A nanobody against a PH domain-containing protein

Our target was a PH domain-containing protein from Inquilinus limosus MP06, or possibly one domain of it. The site was a patch of helices and neighboring loops toward its amino terminus.

The target had this sequence: MPDFKHTPEQARAAWVAALRSDAYQQSQGALRDVNYHTEKSSFCCLGVACDVFLKLEGRGEWDCDDYFVVGDYDSSTALPDPVAEWLGLSSSLGRLTEEIDYNSIRVARDLTDLNDSAKYSFGDIADLIEGGKVALSHIPARNQ

The binder, a nanobody of 112 residues, began as: EVQLVESGGGLVQAGGSLRLSCVASGIIANIDFMAWYRQPPGNERDWVATIIEDDTSYADSVKGRFTVSRDNAKNTLYLQMNSLEPEDTATYYCWDLLYDIWGQGTLVTVSS

Backbone model:
């Protein structure tokens, strides 16, 4: 795997900051949705992570169908594996450490459930990430 | 809108020090998510350092010699450059991560 410029802790901090800023408009479903007529972009919370990866690592690209592509990995709805690894996440969908009930008959198991179904704001999602509610993976040691 | 203005570049002898400044202005300007890049003459732009809130990261070529800091009251990002080498000669840019905005650059020339 290529070396990343930033640690997973730094990557998640940048993602949280981006979610709390006014730089990104929230949408549901796909990583990025571009209104063809207005040329305005909107993102789900995972799409924000992809765009922050592009900016910080200088790698990856959005293709013409709004897939985020990193080497041989691509996706329009989930994190490509290199982005999930960069963030130190255990799952390309941002699996939660515990399920969250958001009405009497439904639960959220990952960030896509929160963004798309439970209609959590980017601020709410940022609080969960910062609060350690998104399951993390072990990060392989490098150069030790 | 956000604007970035670098200053503090100049001519310095090898082994010397310089401090660069990047002043951020605009209604929504902040300096929590910033980077320094440099472009040596005739070469590509290289990453130097990143600050994300209180966490800093440095390229291997500058670790131990360069330090990023900020003054939130002045909305200013600093790059303290010590033990300068001729290979540090470049135009130095600050960059705003969130809004993808670059400054105009400030030239640093390190003479042997």
């Amino acid at each position: 795997m290529p070396d990343f410029k930033h640690t997973p802790e730094q990557a998640r901090a940048a993602w949280v900051a981006a979610l709390r800023s006014d730089a990104y408009q929230q949408s549901q479903g796909a990583l990025r949705d571009v209104n063809y007529h207005t040329e305005k972009s909107s993102f789900c919370c995972l799409g924000v992570a992809c765009d922050v990866f592009l900016k910080l690592e200088g790698r990856g690209e959005w293709d013409c169908d709004d897939y985020f592509v990193v080497g041989d990995y691509d996706s329009s709805t989930a994190l490509p594996d290199p982005v999930a690894e960069w963030l130190g996440l255990s799952s390309s969908l941002g699996r939660l450490t515990e399920e969250i009930d958001y009405n009497s008959i439904r639960v959220a198991r990952d960030l896509t459930d929160l963004n798309d179904s439970a209609k959590y704001s980017f601020g709410d999602i940022a609080d969960l990430i910062e609060g350690g509610k998104v399951a993390l993976s072990h990060i392989p040691a490098r150069n030790q | 809108e956000v604007q970035l203005v670098e200053s503090g570049g100049g001519l310095v002898q090898a082994g010397g020090s310089l401090r660069l400044s990047c002043v951020a202005s605009g209604i929504i300007a902040n300096i929590d998510f910033m980077a320094w890049y440099r472009q040596p003459p005739g070469n590509e732009r290289d990453w130097v350092a990143t600050i994300i809130e209180d966490d800093t990261s440095y390229a291997d070529s500058v670790k131990g010699r360069f330090t990023v800091s900020r003054d939130n009251a002045k909305n200013t990002l600093y790059l303290q450059m010590n033990s300068l080498e001729p290979e540090d000669t470049a135009t130095y840019y600050c960059w705003d991560l969130l809004y993808d905005i670059w400054g105009q650059g400030t030239l640093v020339t390190v003479s042997s």

I number each chain sequentially, without an antibody numbering scheme. The target's helices contributed Q10, A13, A14, A17, A18, K55 and L56 to the site, and its loops added K5, H6 and S21 through Y24. Every structure and every shift in binding here was computed rather than measured. At each step, a script changed the best design so far, which I call the incumbent.

We began with T50R, in the binder's CDR2. If I had to sum up the prediction, it would be far worse. T50 had rested against the target's H6 and hydrogen-bonded to it. With arginine, the binder could not be placed reliably, so I can only infer that a long, charged side chain fitted this spot poorly.

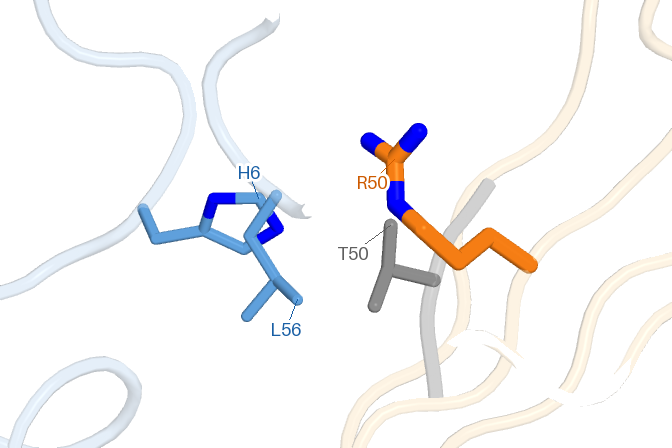
T50R is shown with target H6 and L56, the old side chain in gray, the new one in orange and the target's residues in blue. Only one of the repeated predictions is pictured each time, with dashes for its possible hydrogen bonds; the text follows the consensus of the predictions, so the two can differ.

The I28S variant, changed in CDR1, was predicted to engage the target about as strongly as the incumbent did. Neither isoleucine nor serine kept up a contact with the target, which may be why trading a greasy side chain for a small polar one mattered so little. The change was not kept.

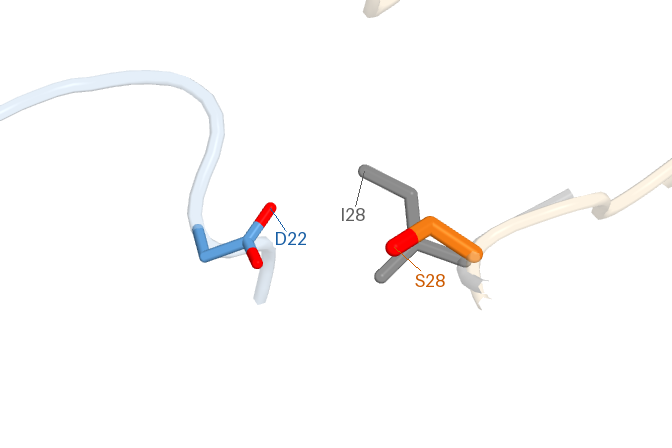
I28S is shown with target D22.

For I28T, the predicted binding outlook was neutral. Threonine just grazed the target's D22, where isoleucine had made no lasting contact. So faint a touch apparently added little, and the starting design remained the incumbent.

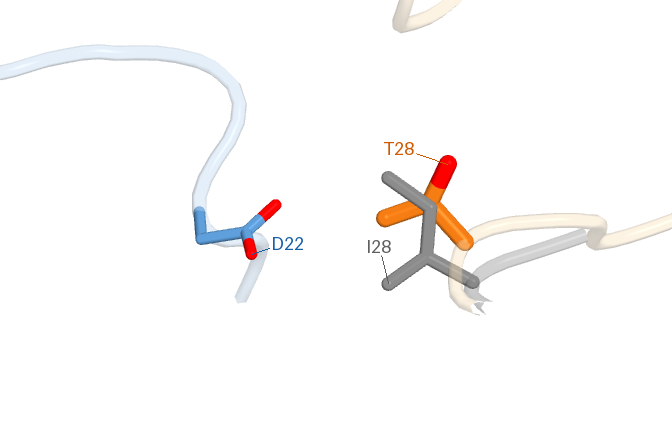
I28T is shown with target D22.

L98Y, applied to the binder's CDR3, yielded a far looser predicted binder. Leucine had lain against the target's A18, and the tyrosine variant settled into no dependable arrangement. An alanine on a helix offers a small nonpolar surface close to the backbone, and a large ring with a polar tip may have been hard to seat there. Leucine stayed.

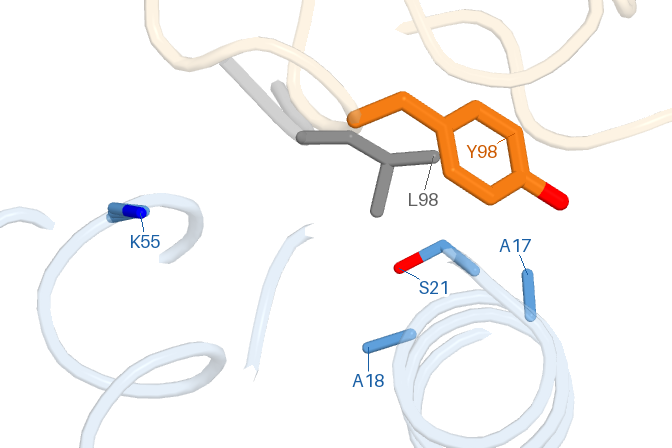
L98Y is shown with target A17, A18, S21 and K55.

Next door in CDR3 came L97F, and predicted affinity rose far above the incumbent's. Both residues made a backbone hydrogen bond to the target's K55. Leucine had leaned on both K55 and L56 of the target, whereas phenylalanine packed against L56 alone. Perhaps the broad ring fitted that hydrophobic side chain better, though the contacts did not explain so large a gain. The L97F design became the incumbent.

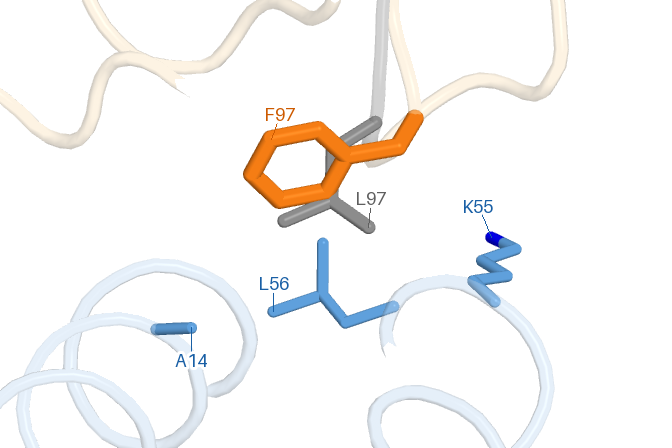
L97F is shown with target A14, K55 and L56.

The next step was T50V, and my summary of the prediction would be much worse. Valine still touched the target's H6, but threonine's hydrogen bond to it was gone. The two side chains have nearly the same shape, with a methyl in valine where threonine has a hydroxyl, so the comparison pointed to that hydrogen bond as important. The binder kept T50.

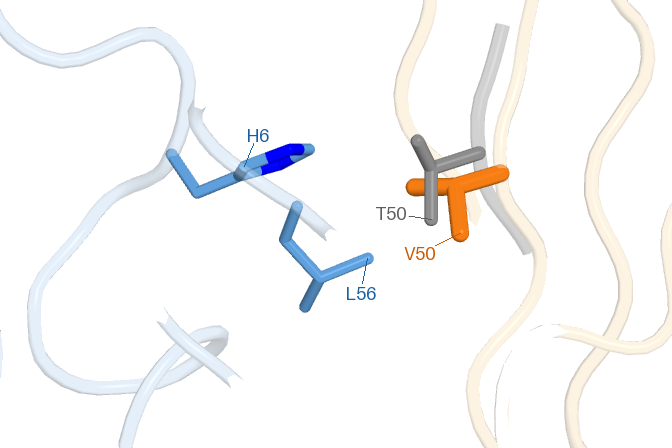
T50V is shown with target H6 and L56.

The T50S variant engaged the target, as modelled, about as strongly as the incumbent did. Serine preserved both the packing and the hydrogen bond with the target's H6. Taken with valine, this suggested that threonine's hydroxyl mattered and its methyl was dispensable. With nothing gained, the incumbent stood.

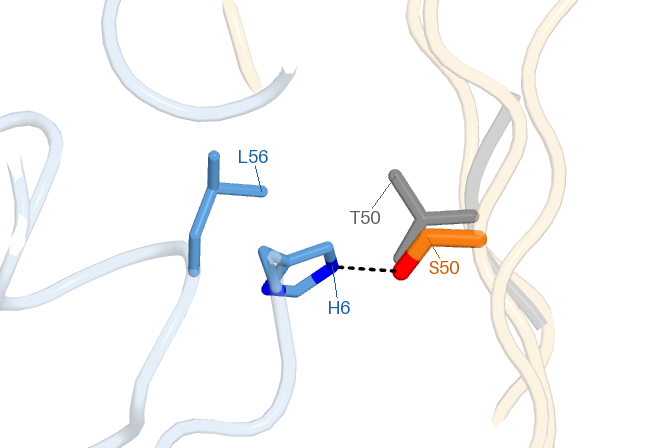
T50S is shown with target H6 and L56.

For T50F, the computed binding outlook was strongly negative. The ring reached the target's L56 as well as H6, but the hydrogen bond to H6 disappeared. The binder's D55 also lost its packing against the target's Q10, and S57 lost its hydrogen bond to that glutamine. I suspect the extra bulk displaced CDR2, adding to the cost of the missing hydroxyl. The change was dropped.

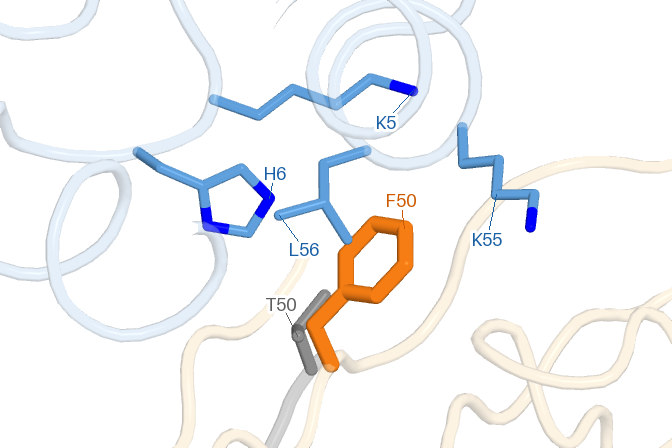
T50F is shown with target K5, H6, K55 and L56.

L98S, applied to the incumbent, gave a binder expected to be much looser. In this background, leucine had covered the target's A18 and made a backbone hydrogen bond to K55, while serine made only a backbone hydrogen bond to the target's S21. The binder's F97 lost its own bond to K55, and Y99 let go of the target's D22 and A23. New contacts from the binder's Y37, W95 and F97, to the target's K55 backbone, L56 and A14 respectively, did not compensate. Leucine's nonpolar bulk probably held CDR3 in position, and it was retained.

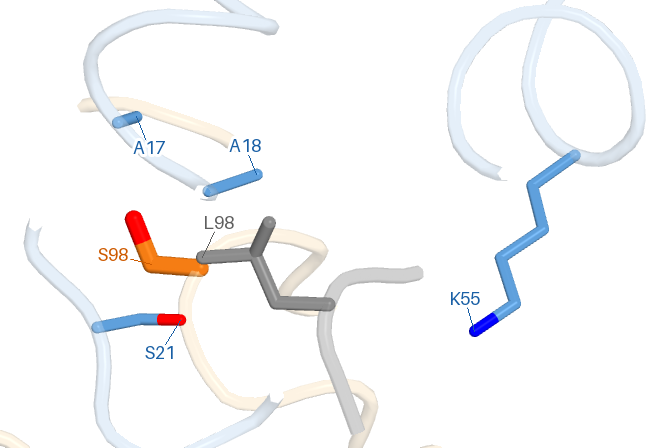
L98S is shown with target A17, A18, S21 and K55.

Back in CDR1 came I28N, and predicted affinity increased relative to the incumbent. By now isoleucine brushed the target's D22, and asparagine did no more than that, so the contacts left the gain unexplained. Polarity alone was a weak explanation, since serine and threonine had been neutral, albeit in the starting design. N28 joined F97 in the new incumbent.

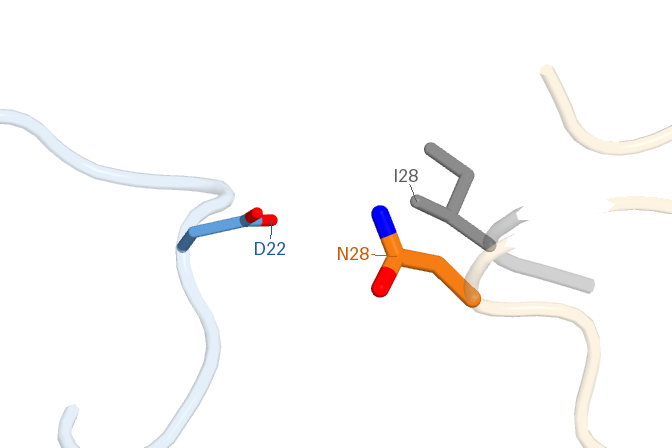
I28N is shown with target D22.

F97L then put the original leucine back, and the prediction, in brief, was far worse. Leucine kept the backbone hydrogen bond to the target's K55 and again lay against both K55 and L56. The binder's I52 gained the target's A14, but L98 slipped off the target's A17 and Y99 stopped packing against D22. This suggested that the ring helped its CDR3 neighbors sit well. F97 stayed.

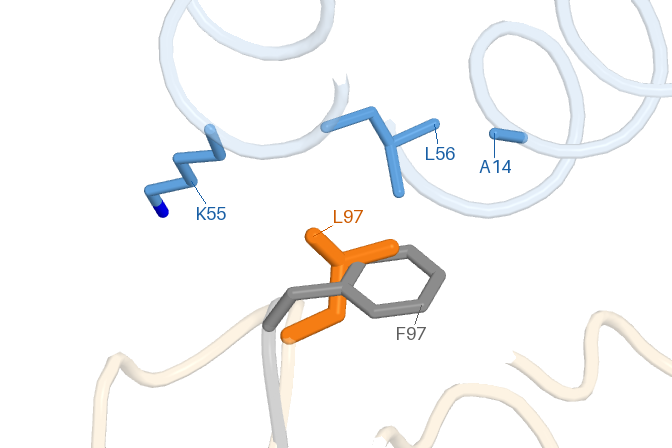
F97L is shown with target A14, K55 and L56.

The Y99F variant, in CDR3, was predicted to engage the target less strongly than the incumbent did. The ring still rested on the target's D22 and A23, but had no hydroxyl to donate a hydrogen bond to the aspartate. That loss seemed to outweigh new packing between binder W47 and target H6, and a new hydrogen bond between binder D55 and target Q10. Tyrosine was kept.

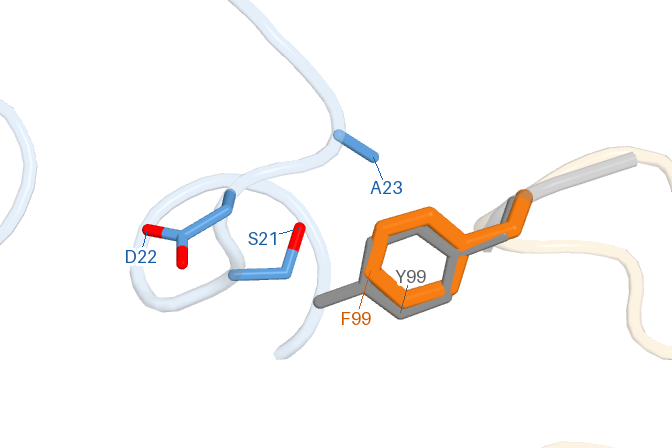
Y99F is shown with target S21, D22 and A23.

For L98Y, now tried alongside N28 and F97, the modelled binding outlook was sharply negative. Leucine had spanned the target's A17 and A18, and tyrosine again left no trustworthy placement to inspect. With serine also failing, this position appeared to need a medium-sized nonpolar side chain. The incumbent held.

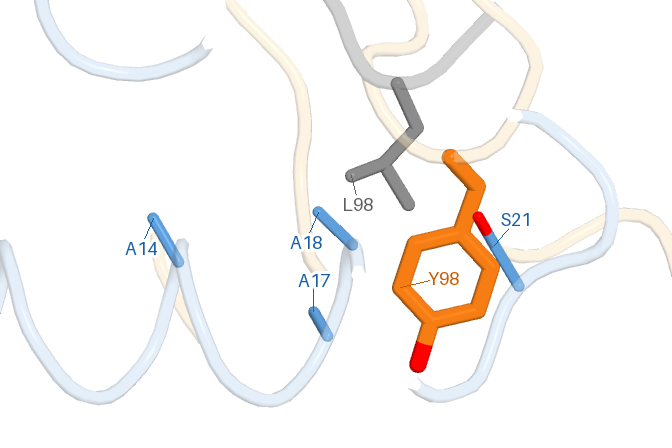
L98Y is shown with target A14, A17, A18 and S21.

D55Q, applied to the binder's CDR2, yielded a looser predicted binder. Glutamine lay against the target's Q10 as aspartate had, but the binder's S57 lost its hydrogen bond to Q10. The binder's T56 formed a backbone bond there instead, while W47 and I52 picked up the target's H6 and A14. The longer, uncharged side chain may have disturbed a better arrangement around Q10, and it was not carried forward.

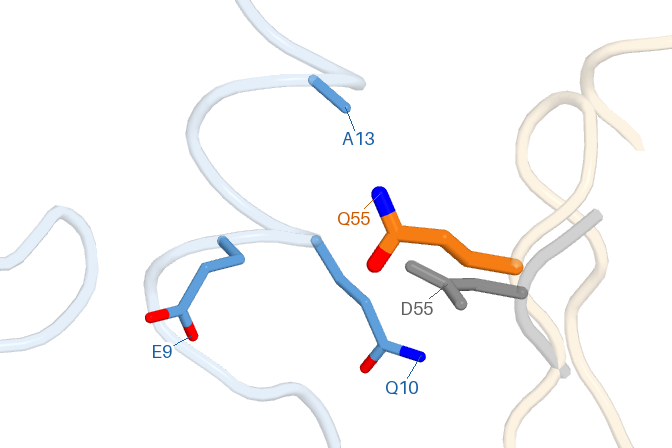
D55Q is shown with target E9, Q10 and A13.

With F33P in CDR1, predicted affinity fell far below the incumbent's. Proline touched the target's A17 as phenylalanine had, but the binder's L98 lost A17 and Y99 lost its packing against the target's D22. The binder's E53 also came close to the target's E130, pairing two negative charges. Contacts gained by binder I52 with A14 and by D55 with Q10 did not offset this. Proline restricts the backbone and lacks the aromatic ring, and either difference could have unsettled the neighboring loops. F33 stayed.

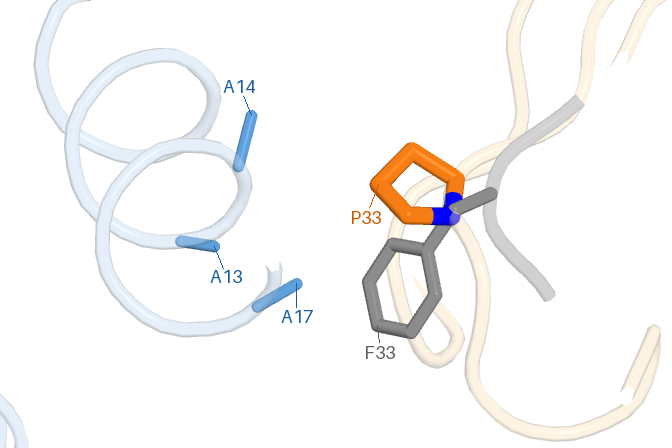
F33P is shown with target A13, A14 and A17.

The best design overall carried L97F and I28N. It was predicted to bind far better than the starting design, and its interface was modelled with confidence.

Its sequence was: EVQLVESGGGLVQAGGSLRLSCVASGINANIDFMAWYRQPPGNERDWVATIIEDDTSYADSVKGRFTVSRDNAKNTLYLQMNSLEPEDTATYYCWDFLYDIWGQGTLVTVSS

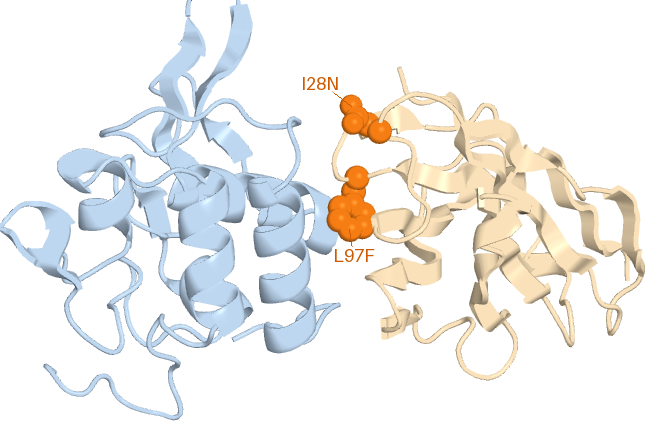
The whole final complex is shown with the target in pale blue, the binder in pale orange and the side chains changed by I28N and L97F as orange spheres.

So what did this target want from a binder? On its helices, the predictions favored nonpolar side chains of the right shape: phenylalanine at binder position 97 against target L56, with a backbone bond to K55, leucine at 98 over A17 and A18, and phenylalanine at 33 on A17. Around them, they favored well-placed hydroxyls, with threonine or serine at binder position 50 for target H6 and tyrosine at 99 for target D22. They also preferred aspartate at binder position 55, with S57 bonded to target Q10, and asparagine at 28, for unclear reasons. The binder's W47, I52 and W95 met the target's K5, Q10 and K55 but were never varied.

The predictions argued against bulk at binder position 50, removing the hydroxyl at 50 or 99, leucine at 97, tyrosine or serine at 98, glutamine at 55 and proline at 33. They favored preserving the fit of the whole interface, since an extra contact often came with the loss of others.